The target was a bacterial hydrogenase formation chaperone of the HypC/HybG/HupF family: MCLAVPGKILEIKQADNAPGVGATGMVDFQGSRMEVGLAFTPDARVGDWVLVHAGFALNVLDEAEALETWKYLQMADVVPVDQSLNESI

The starting binder was a nanobody: EVQLVESGGGLVQPGRSLTLSCAASGSISSISASGWYRQAPGKQRELVAAILEEHTSYADSVKGRFTISRDNAKNSIYLQMNSLRPEDTALYYCARTEPYNPLGYYWGQGTQVTVSS

Co-folded model of the target and the binder:
């Protein structure tokens, strides 16, 4: 099963040459930052939490949902804070 | 290197349907995101539809009329276009990403759809 992890959108940008599969954003995963595709969440804005899988945001979450999800992921040791995140999402 | 080839475009009357196909020459993982874009003369290119696994997204202007789908065995994606309107006239491109990489993508050369009143 592929992992889906909540992150907070820090910034949104369009591709700088030709459009990819939608806009992208820099997303913070509680300290780790990655570029994430936003094609499936076109209404997401800076400051929103999103659930990320396979390099793309799939849902917008409210903050309570996102923090509770992180709590469960960390309690289950599924996503260690400082490793394997890149391999999982 | 993956090459994408679109087909199925043409000239049709308003209200009719077309199916666009996009075949890849190389293997792409099912966890790659894929999409259809269109560009009409004098307008910016816009994302029409996208698919990743079971998740889909559509531009508001085509919701309810267009359906994106994927056939992993044929390494192809499709765009079913129903209830076509003159404003759907455009050059249609498919795009695919590398797995887990929204910045690494491949483009086709496009197929023309013309809806003539």
């Amino acid at each position: 099963m592929c992992l889906a992890v909540p992150g907070k959108i820090l910034e949104i940008k369009q591709a700088d040459n030709a459009p990819g599969v939608g806009a992208t954003g820099m997303v913070d995963f509680q300290g780790s930052r990655m570029e994430v595709g936003l094609a499936f969440t076109p209404d997401a804005r800076v400051g929103d939490w999103v659930l990320v899988h396979a390099g793309f945001a799939l849902n917008v979450l409210d903050e309570a949902e996102a923090l509770e999800t992180w709590k469960y992921l960390q309690m289950a040791d599924v996503v260690p804070v400082d490793q394997s995140l890149n391999e999982s999402i | 290197e993956v090459q994408l080839v679109e087909s199925g475009g043409g000239l049709v009357q308003p209200g009719r349907s077309l199916t666009l196909s996009c075949a890849a020459s190389g293997s792409i993982s099912s966890i790659s995101a894929s999409g259809w874009y269109r560009q009409a003369p004098g307008k910016q290119r816009e994302l029409v539809a996208a698919i990743l696994e079971e998740h889909t997204s559509y531009a508001d202007s085509v919701k309810g009329r267009f359906t994106i789908s994927r056939d992993n065995a044929k390494n192809s994606i499709y765009l079913q276009m129903n209830s076509l309107r003159p404003e759907d006239t455009a050059l249609y491109y498919c795009a695919r990403t590398e797995p887990y990489n929204p910045l690494g993508y491949y483009w086709g050369q496009g197929t023309q759809v013309t809806v003539s009143s």

The site combined target strands carrying Thr24, Glu35 to Gly37, His53, Phe56 and Leu58 with loops around Val21, Phe40 and Ala54. The binder's CDR1 and CDR2 gathered around the two phenylalanines, CDR3 reached across the strands and neighbouring loops, and framework residues met the target's Pro19 to Gly22 stretch. Residues are numbered sequentially along each chain, not by an antibody scheme. All structures and outcomes here were computed from models of the interface, and none was measured.

The first candidate carried A33M in CDR1, where alanine touched target Phe40 and Phe56. It ranked higher than the starting design and became the baseline, the design on which further substitutions were made. Met33 contacted the same two rings, and its longer, flexible side chain probably filled the space beside them more fully. Elsewhere, binder Thr97 gained contact with target Phe56, while binder Tyr37 lost its hydrogen bonds to the target backbone at Gly20 and Gly22.

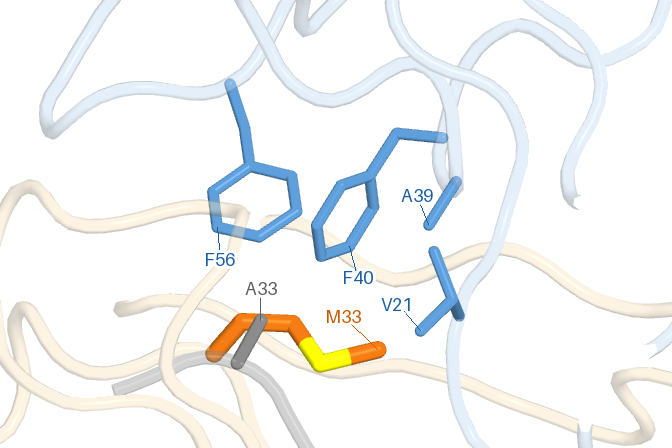
A33M is shown near target Phe40 and Phe56, with the old side chain gray, the new one orange and target residues blue. These views use one predicted model apiece and draw its polar contacts as dashes; some don't hold up in repeat predictions, and the text doesn't count them.

Next, L52W was paired with Y100F. Leu52 in CDR2 lay against target Phe40, Ala54 and Phe56, and Tyr100 in CDR3 against target Ala54 and Ile89. Predicted binding was much weaker. The pose shifted, with Trp52 lying on target His53 and Leu58, and binder Glu53 lost its hydrogen bond to that histidine. Phe100 added target Cys2 and a backbone hydrogen bond to Ala54. Tryptophan may have been too bulky for the leucine's place, though the pair alone could not establish that.

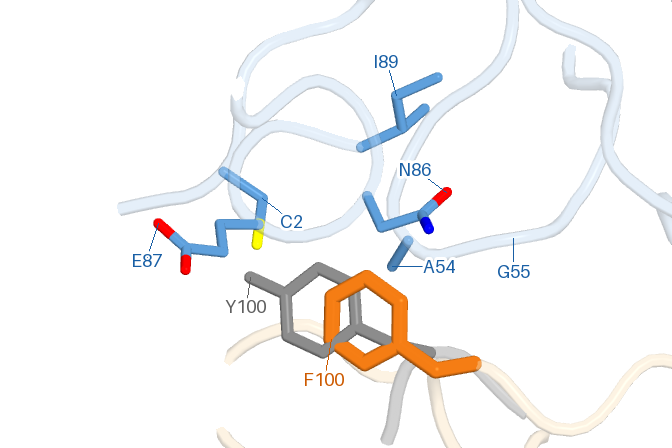
Y100F is shown with target Cys2, Ala54 and Ile89.

Y100F was then combined with I51L, at a CDR2 residue that only grazed target Phe40. The ranking was essentially unchanged, and neither substitution was kept. Leu51 remained peripheral, while Phe100 held the tyrosine's contacts with target Ala54 and Ile89 and added Cys2. The hydroxyl therefore seemed dispensable, which pointed to L52W as the likelier cause of the preceding loss.

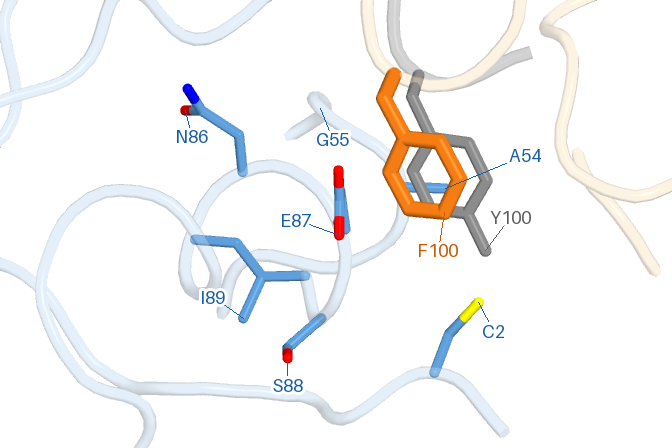
Y100F appears beside target Cys2, Ala54, Gly55 and Asn86 to Ile89.

Another candidate joined I51L to I31F in CDR1. The two isoleucines made only glancing contact, with target Phe40 and Ala54 respectively. Predicted binding stayed about level, so the baseline stood. Phe31 reached target His53 and Leu51 again hardly engaged, suggesting that an extra contact at the rim need not improve an interface.

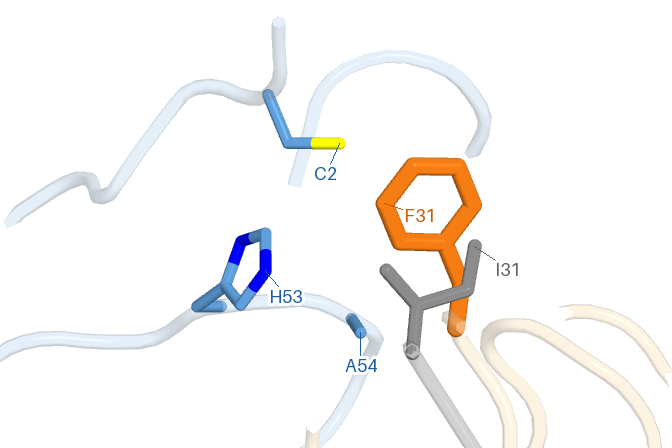
I31F is shown with target Cys2, His53 and Ala54.

S57Y and G104P came together. Ser57 in CDR2 touched target Phe40, whereas Gly104 in CDR3 had no consistent partner. The pair was predicted to stabilize the complex, and both joined Met33 in the baseline. Tyr57 spanned target Phe40 and Pro42, and nearby binder His55 gained contact with Phe40 and a hydrogen bond to the backbone of target Leu58. Pro104 still made no lasting contact. The aromatic ring may have covered more nonpolar surface, and proline may have stiffened CDR3, but their contributions could not be separated.

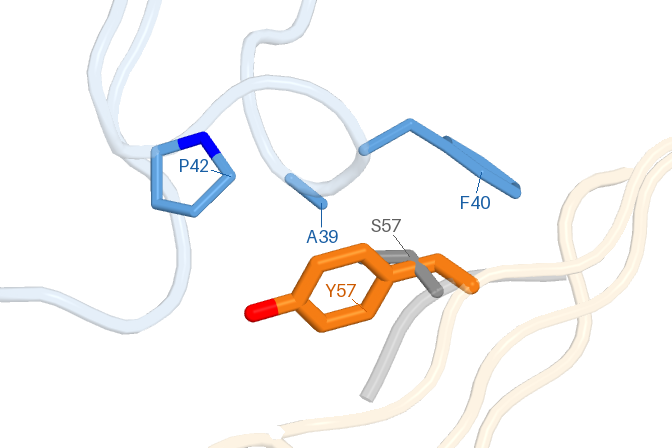
S57Y is shown with target Ala39, Phe40 and Pro42.

Y105L, made alone, replaced a CDR3 tyrosine that rested on target Val21 and Gly22. This candidate ranked lower. Leu105 found no steady hold on the target, and the hydrogen bond from binder His55 to target Leu58 disappeared. A broad ring probably reached this loop more readily than a shorter, branched side chain.

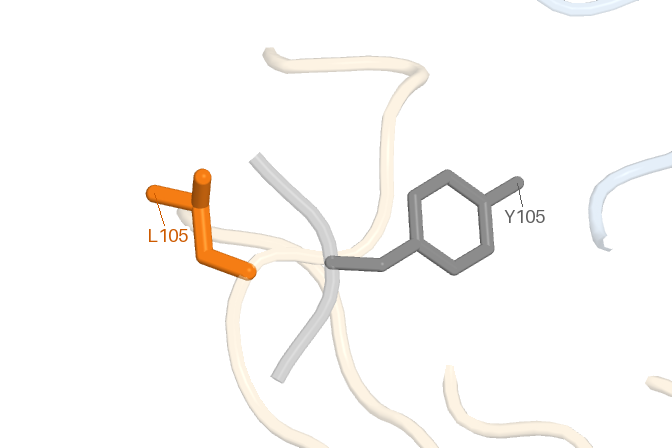
Y105L is shown with the old binder laid onto the new pose and no target residue near enough to draw.

The same tyrosine was changed by Y105S, alongside E54M at a CDR2 position with no regular target contact. The combination was expected to reduce affinity sharply. Neither new side chain engaged the target. Binder His55 again lost its hydrogen bond, and binder Arg45 and Pro102 parted from target Val21 and Phe56 respectively. Removing the ring plausibly contributed, although an effect of losing the glutamate's charge could not be excluded.

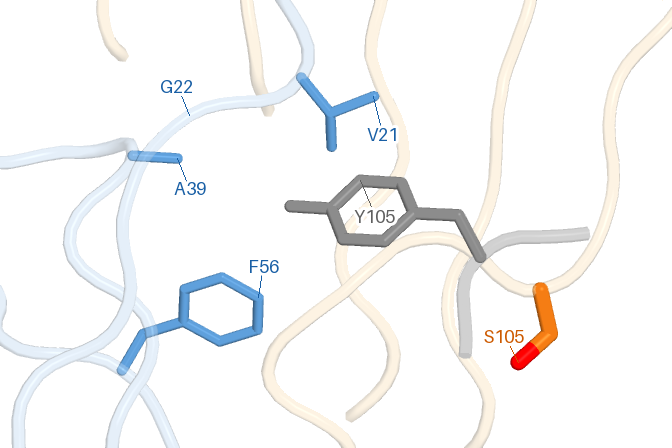
Y105S is shown with target Val21, Gly22, Ala39 and Phe56.

Y57Q and T97P altered the tyrosine lying on target Phe40 and Pro42 and a CDR3 threonine that by now only brushed target Phe56. Predicted binding was weaker. Gln57 stayed on Phe40 and hydrogen-bonded to its backbone but did not reach Pro42. Pro97 met target Phe56 as binder Pro102 lost it, and binder His55 lost its hydrogen bond. The new polar bond may have been a poor exchange for aromatic packing, or the proline may have disturbed CDR3.

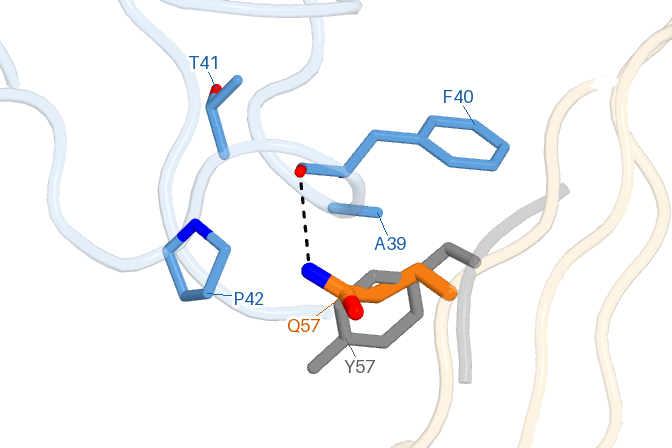
Y57Q appears beside target Ala39, Phe40, Thr41 and Pro42.

Y57H and T97S changed the same two residues, and were predicted to destabilize the complex. His57 still touched target Phe40 and Pro42, and Ser97 still skimmed Phe56, so their own contacts did not explain the result. Binder His55, however, lost both target Phe40 and its hydrogen bond to Leu58. A smaller, more polar ring at position 57 might have supported this hydrophobic patch less well.

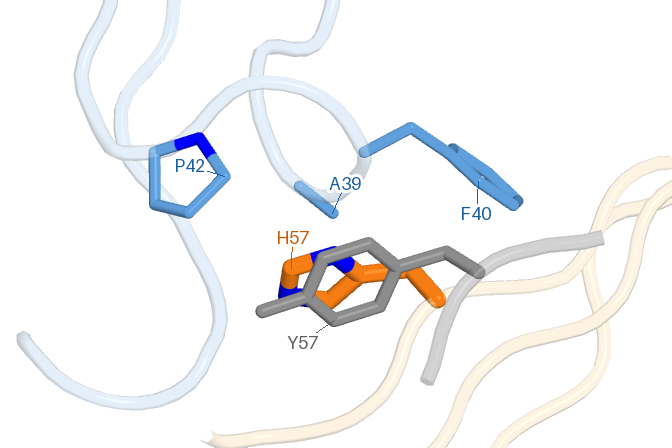
Y57H is shown with target Ala39, Phe40 and Pro42.

A50V was then made together with Y105L. Ala50 in CDR2 touched target Phe40, and Tyr105 lay on target Val21 and Gly22. The candidate ranked higher, and both substitutions entered the baseline. Val50 contacted target Ala39 as well as Phe40, while Leu105 only grazed the tyrosine's former partners. Binder Pro102 gained target Thr24 and Gly37, and binder Gln44 gained target Pro19, although the His55 hydrogen bond was lost. Because Y105L alone had ranked lower on the same baseline, valine was the likely source of the gain, perhaps by filling a small gap beside Phe40.

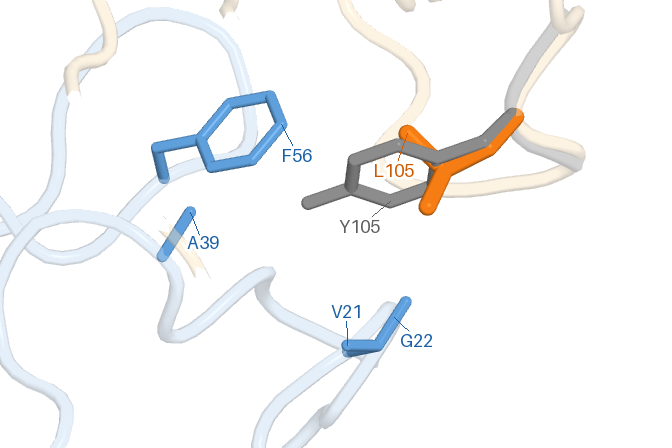
Y105L is shown with target Val21, Gly22, Ala39 and Phe56.

M33I and P102Q followed. Met33 lay on target Phe40 and Phe56, and Pro102 in CDR3 nestled among target Thr24, Glu35, Val36, Gly37 and Phe56. The result ranked far lower. No reliable binding pose emerged, so new contacts could not be assigned. Glutamine would remove a compact ring that constrains the loop, and isoleucine would add branching near the backbone; either could have spoiled the fit.

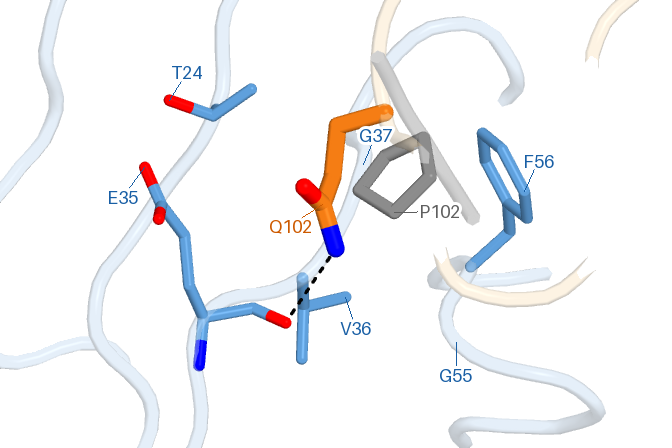
P102Q is shown with target Thr24, Glu35, Val36, Gly37 and Phe56.

P102W replaced the same proline, this time with E53L, at the CDR2 glutamate that hydrogen-bonded to target His53. A large drop in affinity was predicted, and the binder could not be placed with confidence. Leucine cannot make that side-chain bond, and tryptophan may not fit where proline did. Both candidates lacking Pro102 had fared badly, suggesting that it mattered, though neither changed it alone.

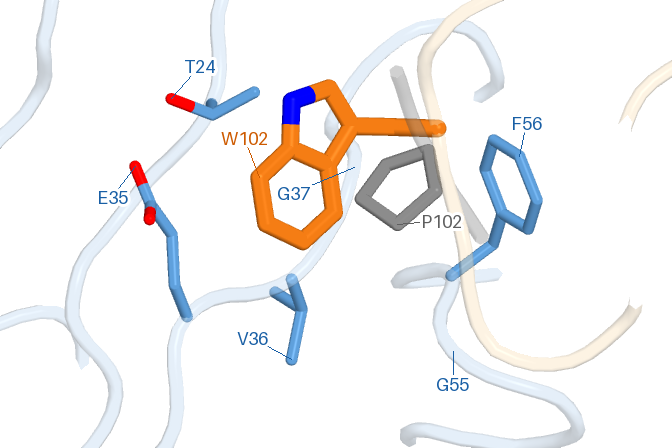
P102W appears among target Thr24, Glu35 to Gly37, Gly55 and Phe56.

I31Y and Y57F changed an isoleucine at the fringe of target Ala54 and the tyrosine on target Phe40 and Pro42. Expected affinity hardly moved, and the baseline was retained. Tyr31 settled against Ala54, and Phe57 kept both of the tyrosine's partners. Position 57 thus appeared to depend on its six-membered aromatic ring more than on its hydroxyl.

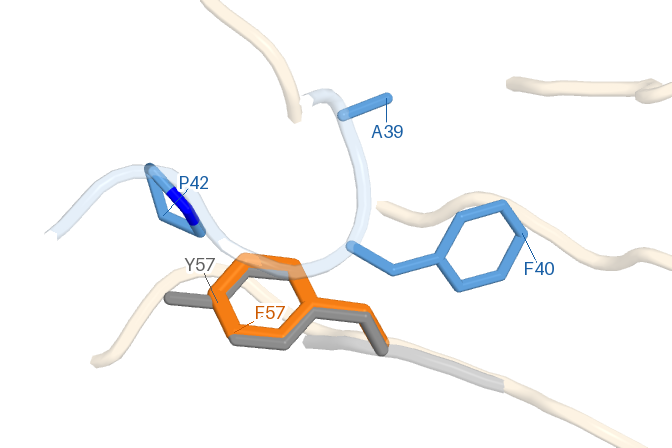
Y57F is shown with target Ala39, Phe40 and Pro42.

V50A and Y57N altered two neighbours of target Phe40: the valine that also touched Ala39 and the tyrosine that also touched Pro42. Together they were predicted to destabilize the complex greatly. Both new residues retained Phe40, but Ala50 lost Ala39 and Asn57 lost Pro42. Asn57 did form a hydrogen bond to the backbone of target Ala39. As with glutamine, a polar bond apparently failed to make up for reduced nonpolar coverage.

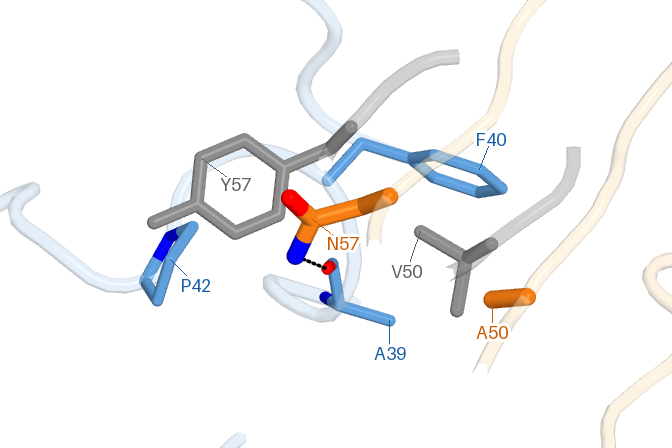
Y57N and V50A are shown with target Ala39, Phe40 and Pro42.

In CDR3, Y100L and L103I replaced a tyrosine touching target Ala54 and a leucine touching target Gly22 and Thr24. Predicted binding was far weaker. Leu100 kept Ala54, and Ile103 kept Thr24 but lost Gly22. That modest change in contacts did not account for so large a drop; the aromatic ring at 100 or the branching at 103 may have influenced the loop's shape.

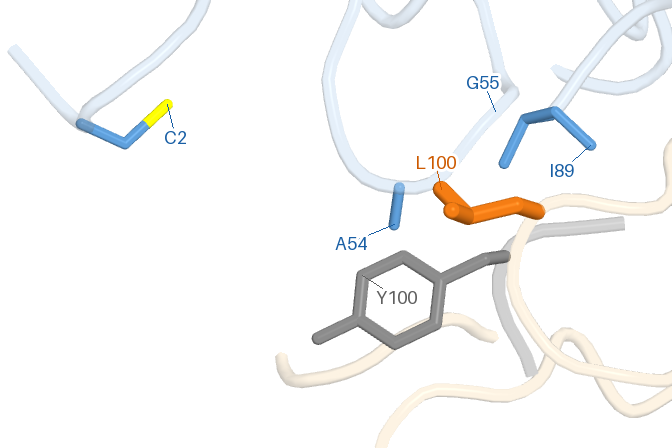
Y100L is shown with target Cys2, Ala54, Gly55 and Ile89.

L52F, on its own, changed the leucine seated among target Phe40, Ala54 and Phe56. It ranked far below the baseline and yielded no trustworthy pose. Taken with the shift seen in the Trp52 candidate, this suggested a snug space that accepted leucine but not a larger, rigid aromatic group.

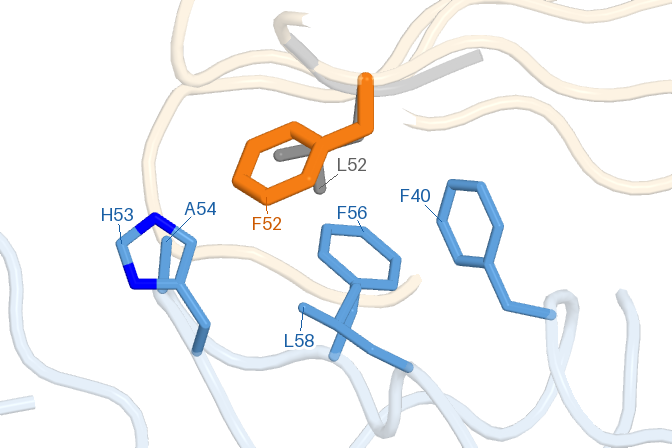
L52F appears with target Phe40, His53, Ala54, Phe56 and Leu58.

M33A restored the original alanine in place of the methionine on target Phe40 and Phe56. The reversal was expected to reduce affinity greatly. Ala33 touched only Phe56, binder Leu47 and Val50 both lost target Ala39, and binder Gln44 lost target Pro19. Methionine therefore seemed to help seat the surrounding interface as well as bridge the two rings.

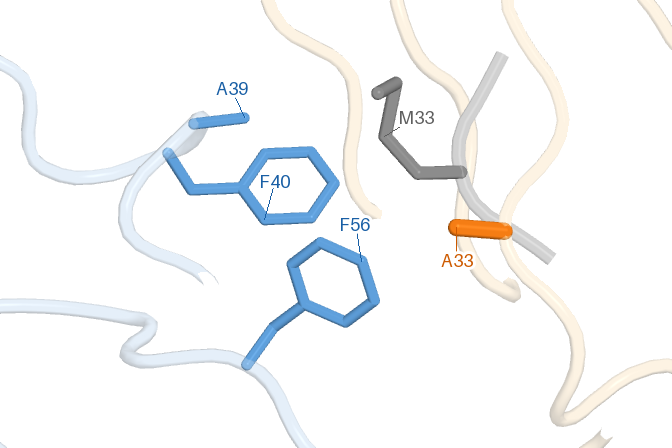
M33A is shown with target Ala39, Phe40 and Phe56.

V50Y and I51V changed the valine on target Ala39 and Phe40 and the adjacent isoleucine, which scarcely reached Phe40. The candidate ranked much lower, with no dependable pose from which to read contacts. Tyrosine probably overfilled a space suited to valine, although I51V could have shared in the loss.

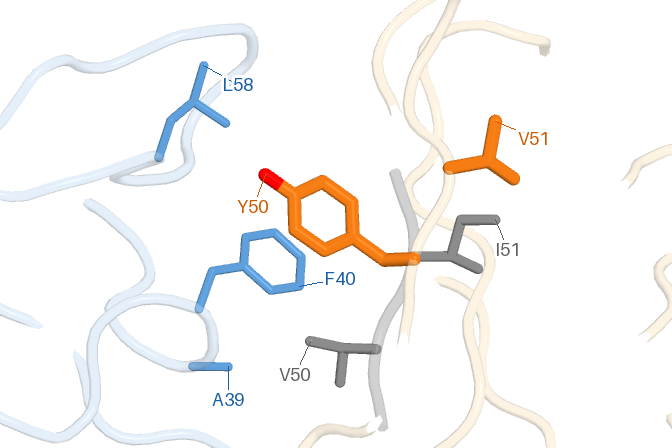
V50Y and I51V are shown with target Ala39, Phe40 and Leu58.

The best design overall carried A33M, A50V, S57Y, G104P and Y105L. It ranked far higher than the starting nanobody and had a confidently predicted interface. Its sequence was: EVQLVESGGGLVQPGRSLTLSCAASGSISSISMSGWYRQAPGKQRELVAVILEEHTYYADSVKGRFTISRDNAKNSIYLQMNSLRPEDTALYYCARTEPYNPLPLYWGQGTQVTVSS

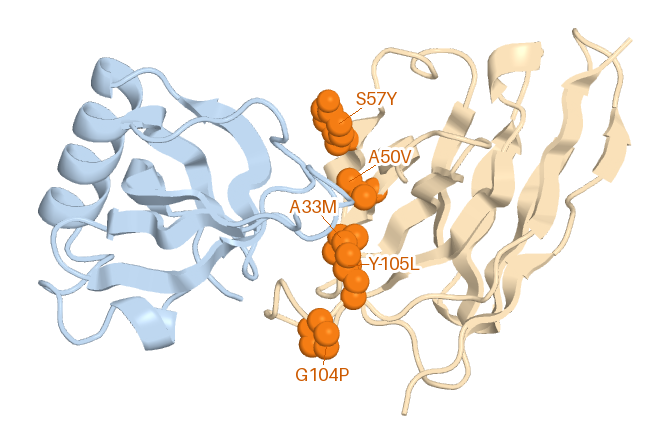
The whole final complex is shown with the target pale blue, the binder pale orange and the side chains that differ from the start as orange spheres.

For this target, the predictions favored closely fitted hydrophobic side chains around its Phe40 and Phe56. On the binder, that meant a long, flexible methionine at 33, a small branched valine at 50, leucine at 52, and tyrosine or phenylalanine at 57 extending to target Pro42. The higher-ranking designs also kept Pro102 against the target strands, Leu103 beside target Thr24, an aromatic residue at 100 and the hydrogen bond from Glu53 to target His53, though the evidence for these, as for position 57, came from paired substitutions. Pro104 and Leu105 were carried along without any demonstrated benefit of their own, and aromatic residues at 31 brought no evident gain.

The predictions argued against aromatic bulk at binder positions 50 and 52, alanine at 33, smaller polar residues at 57 and replacement of Pro102. Extra hydrogen bonds to the target backbone did not rescue candidates that gave up nonpolar packing, and the favored side chains appeared to be those that covered the two phenylalanines without crowding them.